Q: The target is the iron-containing alcohol dehydrogenase of Moraxella atlantae, possibly just one domain of it.

Target sequence: MSVIKSITSPMKFLIQANLLSQLGEYLKPYGKAGLLVCDPFILQKVQQDTEATFKEHNIQAVFSKFSGETTDDEINRLRAIMDDNNAEFVVGLGGGKTLDTAKAVAYYQKVPVIIIRCRKTTDFRRWI

Starting minibinder: SNLPSAYDTLDRLLDLFGDDLRVRDIEPDPKRRRAILIVEVADPDEFVRRVRERFPNLISITPLSGGRRFRVIFLAPPDPIPVLYIINED

Co-folded model of the target and the binder:
């Protein structure tokens, strides 16, 4: 089941299944180049699911796996990637530490951050 | 100024409960500096106990029909830092 809610400026909140295939449309207002910081195990799926929508909307996406630790070295590594690619926004995709790292990078780069919390929701039997 | 934001509260909630909580709906109320969530939880008694313990900005927690759903209201201003917050339900 999908639920889409939009919170008026400055912030939007969405709950949606299969949102990644439409992500280019949602990122378009924030720029044409962005850094996507991903949990390591979802990077391949994220790249696959976003490829068409990023191409359609002319989003220049640079993907980086999150190292697993929110350190100054990791933040500085990601900031250098943003500088090298003229990234205009940061997307964090995954869970807690990945999202915190994306927020920190965006803060220091003075760009918007988009948070995509990826849920590993199991089937409904877990709730019965 | 020390009040956790709506997104900080949501992040903390999702981190604390992981797969044991699913957000079904969010209804922002920026005029009253509140976030209203509809959640579905694996363990209702544990959910209520831990949210009351861990979230000082909790305003109310109201059980809904079906025994596993709750309306939860937090005192929480909107957070300008994330411009878009998405829960991708894969």
């Amino acid at each position: 089941m999908s639920v889409i809610k939009s919170i008026t400026s400055p912030m939007k909140f969405l709950i949606q299944a299969n949102l990644l295939s439409q992500l280019g449309e949602y990122l378009k207002p924030y720029g044409k180049a962005g850094l996507l910081v991903c949990d390591p195990f979802i990077l391949q799926k994220v790249q696959q699911d976003t490829e068409a929508t990023f191409k359609e909307h002319n989003i220049q996406a640079v993907f980086s796996k999150f190292s697993g630790e929110t350190t100054d070295d990791e933040i500085n590594r990601l900031r250098a990637i943003m500088d090298d690619n003229n990234a205009e926004f940061v997307v964090g995709l995954g869970g807690g530490k990945t999202l915190d790292t994306a927020k920190a990078v965006a803060y220091y780069q003075k760009v918007p951050v988009i948070i995509i919390r990826c849920r590993k929701t199991t089937d409904f039997r877990r709730w019965i | 100024s020390n009040l956790p934001s709506a997104y900080d509260t949501l992040d903390r909630l999702l981190d604390l409960f992981g797969d044991d909580l699913r957000v079904r709906d969010i209804e922002p109320d920026p005029k009253r500096r509140r976030a209203i969530l509809i959640v579905e939880v694996a363990d209702p008694d544990e959910f209520v106990r831990r949210v009351r313990e861990r979230f000082p900005n909790l305003i109310s927690i109201t059980p809904l029909s079906g025994g596993r759903r709750f309306r939860v209201i937090f005192l929480a201003p909107p957070d300008p830092i994330p411009v878009l917050y998405i829960i991708n339900e894969d």

Every structure and outcome here is computed, and none is measured.

The first mutant changes the binder by D8→V, I87→T and D90→Q. I87 lies against target F13, I15 and R119, while the aspartates only graze the target. What happens?

A: It is a poorer predicted binder than the start, with no reliable pose. Threonine may cover that largely hydrophobic patch less well, though the mutations cannot be separated.

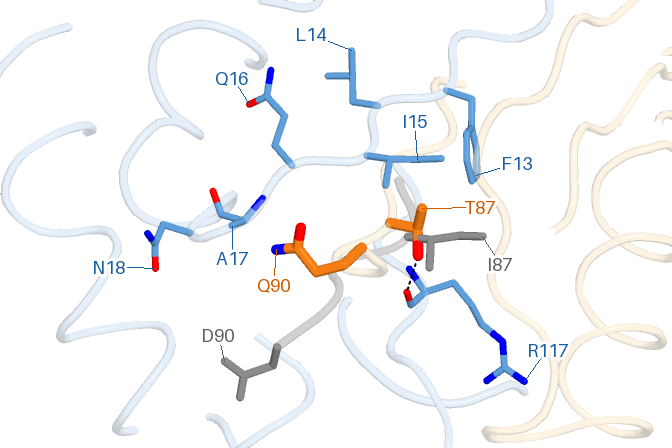
I87→T and D90→Q near target F13, I15 and N18, with old side chains gray, new ones orange and target residues blue. Dashes in these pictures mark polar contacts in a single prediction; some don't hold up in repeat predictions, and the text doesn't count them.

Q: What about Y85→L with I86→S, in the binder's final strand? Y85 touches target F13, I115 and R117; I86 touches L14, L19 and I116.

A: Predicted binding is poorer, and the placement is uncertain. Leucine cannot supply tyrosine's side-chain hydrogen bond to R117, and serine probably leaves a hydrophobic gap.

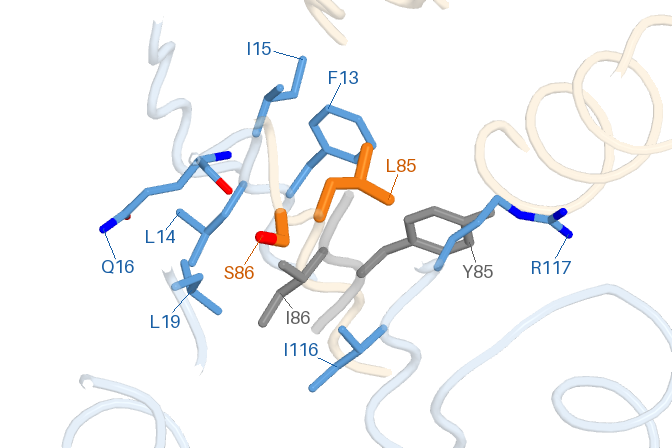
Y85→L and I86→S, overlaid on the earlier pose, near target F13, L19 and R117.

Q: Next come L14→F and L21→A. Binder L14 rests on target R117, and L21 makes a backbone hydrogen bond to R119.

A: The mutant is a comparable predicted binder, so the start remains the incumbent. Both contacts persist, which makes sense for a backbone bond that needs no particular side chain.

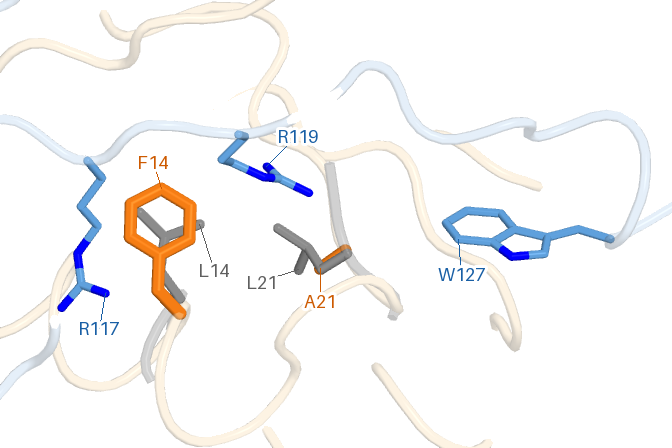
L14→F and L21→A with target R117, R119 and W127.

Q: And R24→Y, I26→F and E89→L? R24 skims the target, I26 meets target F13, and E89 lies against I15.

A: This is a better predicted binder and becomes the incumbent. Y24 reaches target F124, F26 stays on F13, and L89 keeps I15 while adding a backbone bond to N18. More hydrophobic side chains plausibly suit these partners, but the credit is shared.

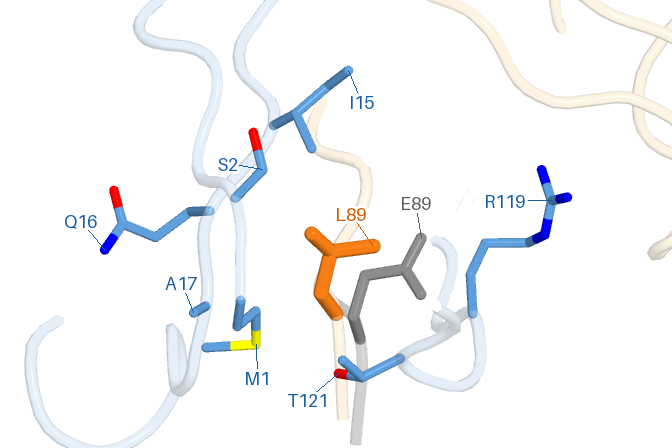
E89→L near target I15, Q16 and A17.

Q: How does that incumbent take I81→F and L84→F? I81 contacts target A106, Y107 and V113; L84 sits among K12, Y30 and I114.

A: The result is a poorer predicted binder without a dependable pose. The rigid rings may not fit where the aliphatic side chains do.

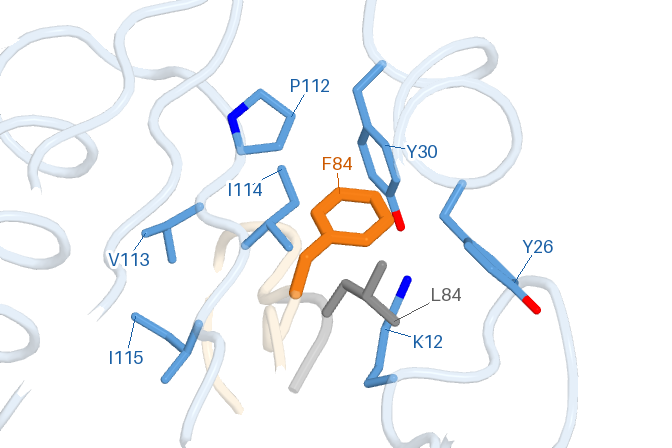
L84→F, overlaid on the earlier pose, near target K12, Y30 and I114.

Q: Suppose L84→D comes with N88→L, where N88 hydrogen-bonds to the backbone of target L19?

A: Again the predicted binder is poorer. The pose shifts, D84 loses I114, and L88 moves to target F13, I15 and R117. The strand appears to slip, perhaps because leucine cannot make asparagine's side-chain bond.

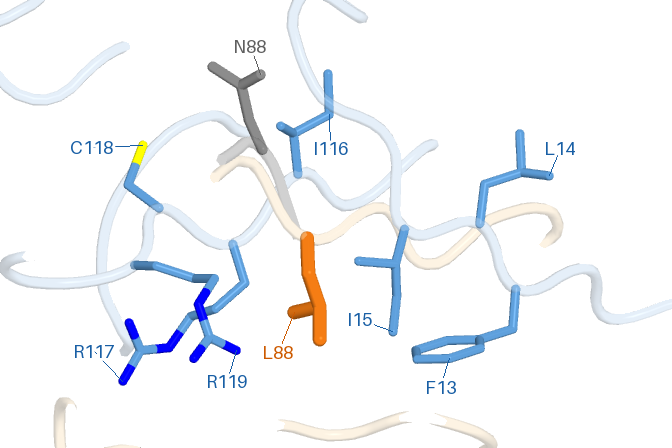
N88→L near target F13, I15 and R117.

Q: Take Y7→W, L14→T and E40→R. Y7 hydrogen-bonds to the backbone of target K12, L14 touches R117, and E40 touches W127.

A: They give a far poorer predicted binder that cannot be placed with confidence. The contacts don't reveal which mutation is responsible.

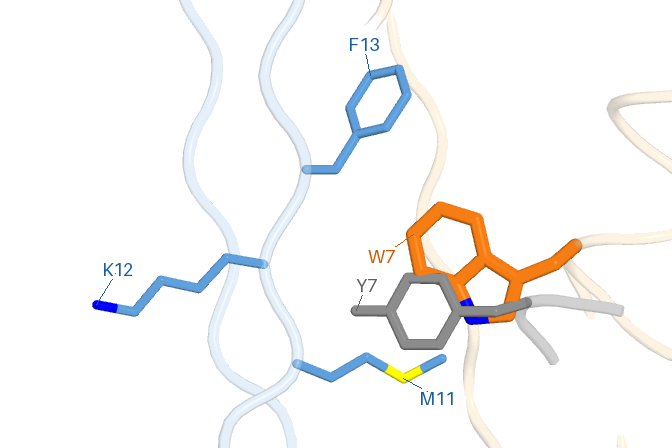
Y7→W beside target M11, K12 and F13.

Q: What follows from P82→E, I86→T and N88→Q? P82 lies against target P112, I86 against L14, L19 and I116, and N88 against L19 and C118.

A: Predicted binding is much poorer, with no trustworthy pose. Threonine, like serine, may be too small and polar at 86, and glutamine may overreach asparagine's bond.

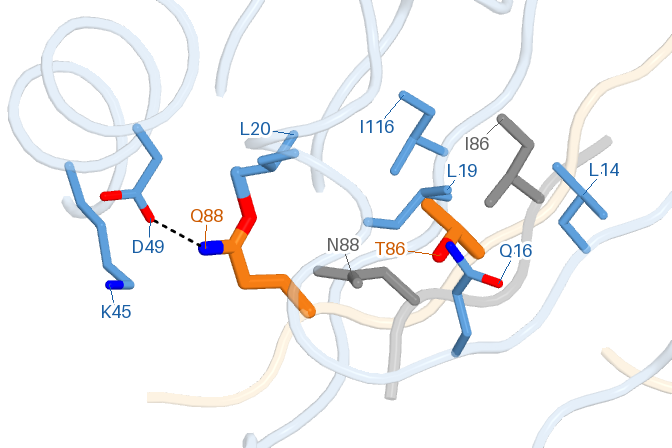
N88→Q and I86→T near target L14, L19 and I116.

Q: Now I81→L and I87→R, replacing the isoleucines by target Y107 and V113 and by F13 and I15, respectively?

A: This too is a far poorer predicted binder, its pose unresolved. Arginine would bring positive charge to a hydrophobic patch beside target R119, a likely mismatch.

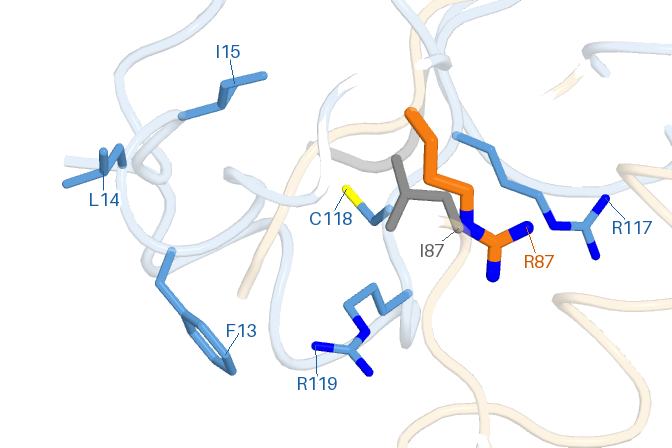
I87→R near target F13, I15 and R119.

Q: How about L84→I and L89→V? L84 contacts target K12, Y30 and I114, and L89 contacts I15.

A: The pair makes a poorer predicted binder. I84 keeps the same partners, but V89 trades I15 for T121. Valine may be too short to cover I15, though a subtler misfit at 84 is possible.

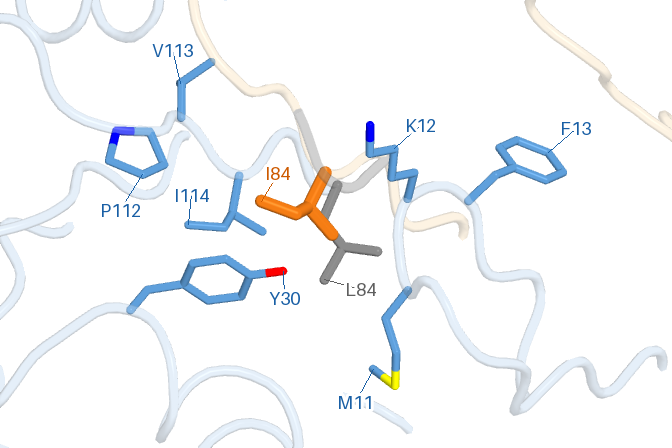
L84→I among target K12, Y30 and I114.

Q: And L84→D with L89→R, at those same two sites?

A: Compared with the incumbent, it is a poorer predicted binder. D84 hydrogen-bonds to target Y26 and Y30, and R89 still touches I15, but the salt bridges from binder D11 and D19 disappear. The new bonds may not repay the cost of burying a charge.

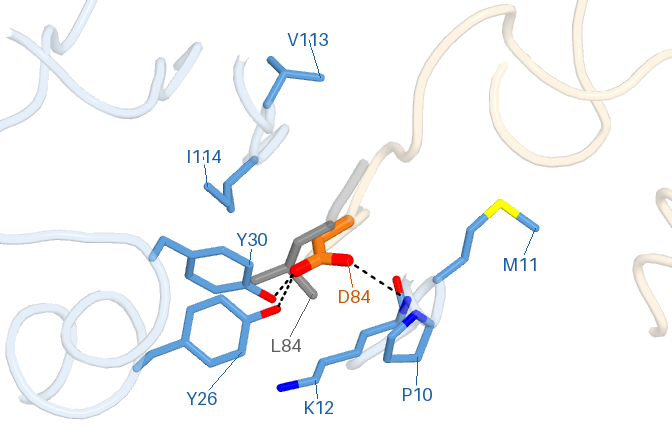
D84, from the L84→D mutation, near target Y26, Y30 and I114.

Q: Consider D20→N and D90→E. D20 only brushes target W127, while D90 makes backbone bonds with R119 and T121.

A: Here the predicted binder is better, and both mutations carry forward. N20 remains peripheral, while E90 keeps those bonds and also touches target C118. Its extra length may help, though removing the charge at 20 could matter too.

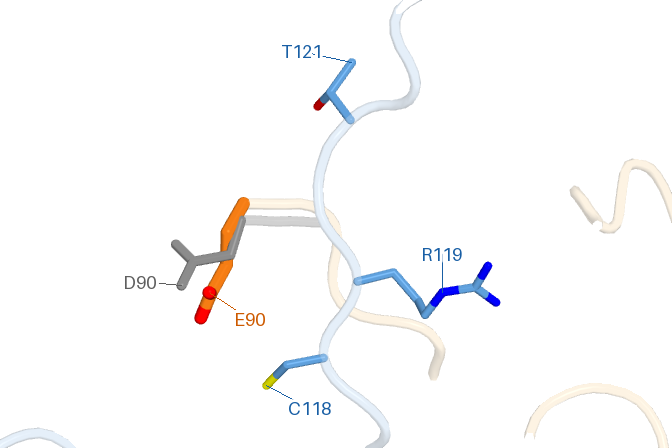
D90→E with target C118, R119 and T121.

Q: Then Y7→M with I81→L? Y7 contacts target K12, and I81 contacts A106, Y107 and V113.

A: A better predicted binder emerges as the new incumbent. M7 nestles against target M11, K103 and V113, L81 moves to K110, and binder F26, V83 and Y85 all gain M11. Flexible methionine may let the surfaces settle together. Since I81→L is tolerated here, I87→R looks the likelier cause of the earlier loss.

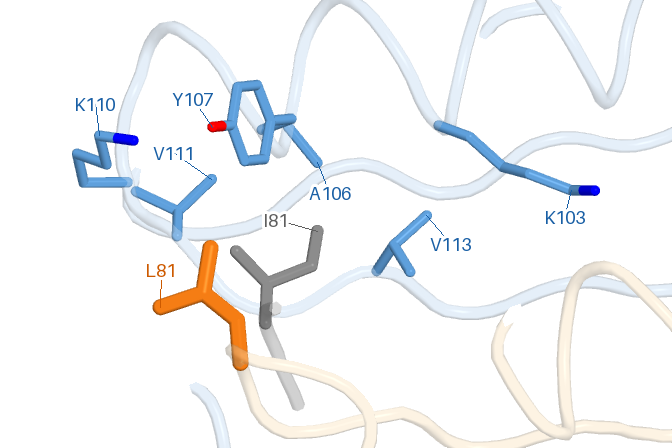
I81→L near target Y107, K110 and V113.

Q: What of D15→Y, P80→Y and L81→W? D15 forms a salt bridge with target R117, P80 touches Y107, and L81 touches K110.

A: That mutant is a far poorer predicted binder, with no credible placement. Losing the salt bridge or crowding the loop with rings could each explain it.

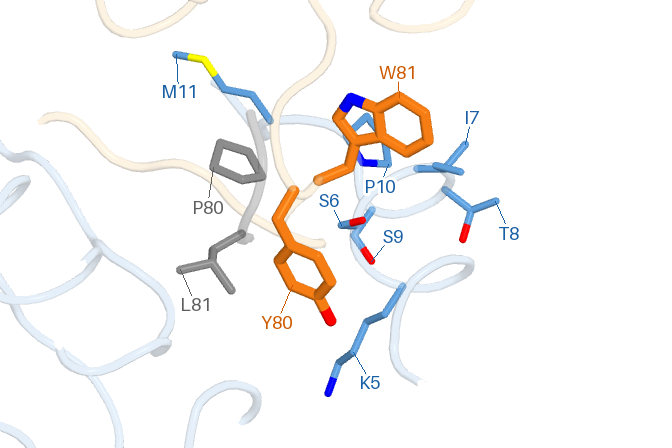
P80→Y and L81→W, overlaid on the earlier pose, near target residues K5 through M11.

Q: Next are M7→L and E90→G. M7 meets target M11, K103 and V113; E90 meets C118, R119 and T121.

A: They yield a poorer predicted binder. L7 retains only M11, G90 keeps only its backbone bond to R119, and binder D8 and D11 lose their salt bridges to K103. Glycine may also loosen the strand's end.

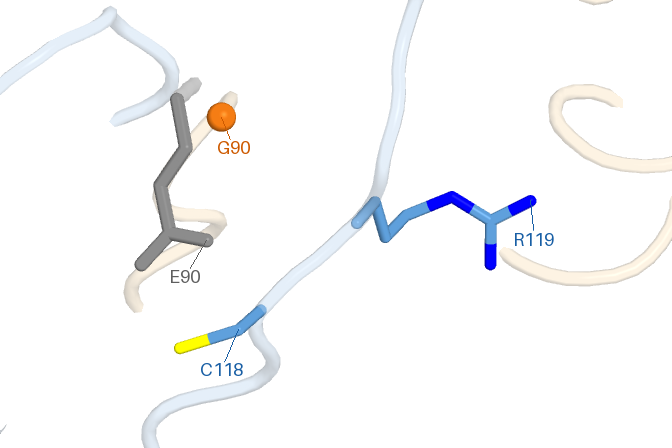
E90→G beside target C118 and R119.

Q: And L21→D with E90→D? L21 makes a backbone bond to target R119, and E90 contacts C118, R119 and T121.

A: This one is a better predicted binder and takes over as incumbent. The pose shifts: D21 has no steady contact, D90 keeps only its R119 backbone bond, and M7 loses its close contacts. Binder D8 gains a salt bridge to target R117, and D11 one to R119. The benefit probably comes from this rearranged charge pairing.

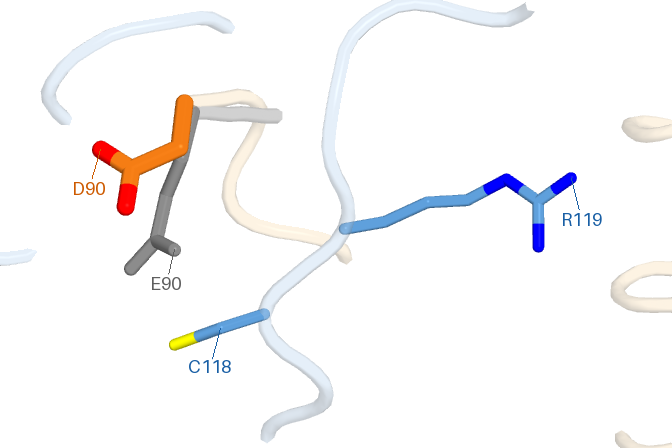
E90→D beside target C118 and R119.

Q: How do F26→Q and Y85→V fare? Both old rings lie against target M11 and F13, and Y85 also touches I115 and hydrogen-bonds to R117.

A: Predicted binding is far poorer, and no convincing pose forms. Removing both rings probably leaves that hydrophobic surface uncovered.

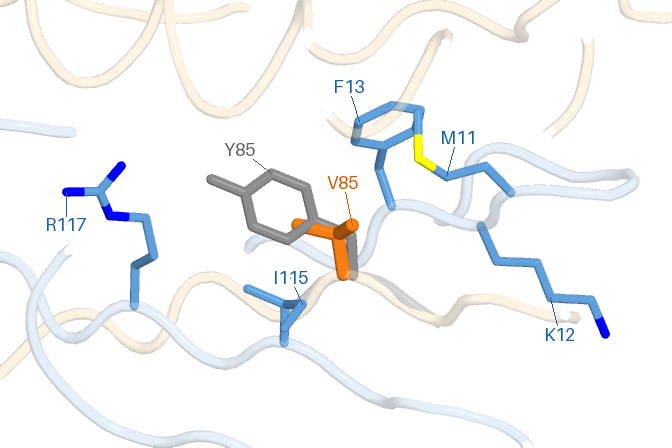
Y85→V near target M11, F13, I115 and R117.

Q: What about G18→Y and L84→W? G18 has no steady target contact, while L84 sits among target K12, L14, Y26, Y30 and I114.

A: It is a much poorer predicted binder, of uncertain pose. Tryptophan may overfill the pocket, or the loop may need glycine's flexibility.

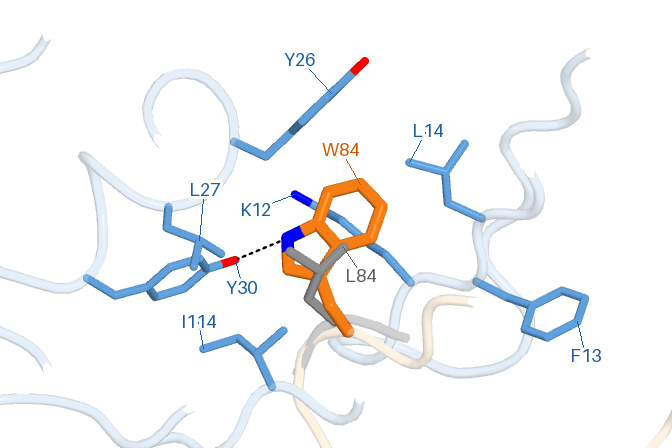
L84→W among target K12, Y26, Y30 and I114.

Q: And M7→F with I86→K? M7 now just grazes target K103 and R117, while I86 contacts L14, L19 and I116.

A: The outcome is a far poorer predicted binder that finds no reliable pose. Lysine would put a charge into a hydrophobic site, although F7 may contribute.

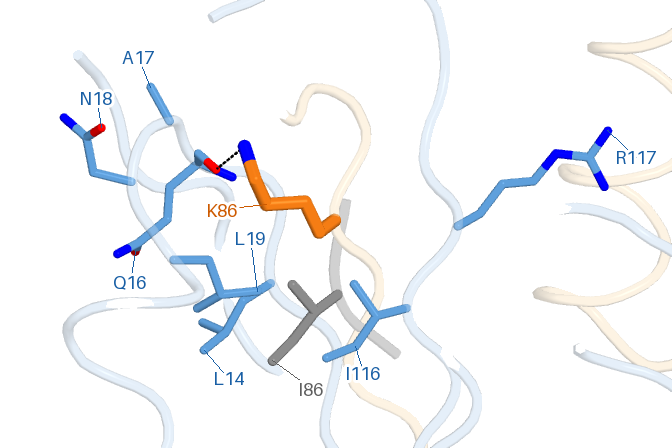
I86→K near target L14, L19 and I116.

Q: Which design is best overall?

A: The incumbent carrying Y7→M, D20→N, L21→D, R24→Y, I26→F, I81→L and E89→L, with position 90 back at aspartate. It is a far better predicted binder than the start, with a confidently modelled interface.

Final sequence: SNLPSAMDTLDRLLDLFGDNDRVYDFEPDPKRRRAILIVEVADPDEFVRRVRERFPNLISITPLSGGRRFRVIFLAPPDPLPVLYIINLD

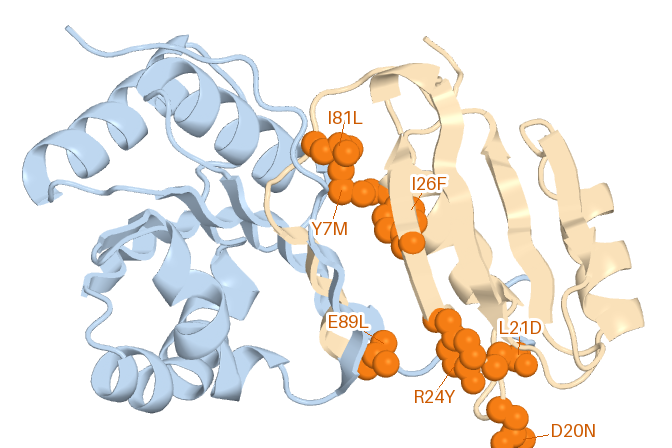
The final complex, with the target pale blue, the binder pale orange and side chains that differ from the start as orange spheres.

Q: What does this target want from a binder?

A: The predictions favor a strand, binder residues 83 to 90, whose backbone pairs with target K12 to Q16 on one side and V113 to R119 on the other. On one face, L84 fills the pocket by target Y26, Y30 and I114, I86 covers L14, L19 and I116, and N88 hydrogen-bonds to the backbone of L19 and L20. On the other, Y85, I87 and L89 cover target M11, F13 and I15, helped by binder F26.

They also favor acidic helix residues, D8, D11 and D15, facing target R117 and R119. Position 90 accepts aspartate or glutamate.

The changes to avoid appear to be rings or charge at 84, smaller side chains at 85, polar or charged ones at 86 and 87, and replacing N88. Every mutant carries several mutations, so these preferences are inferred from recurring patterns.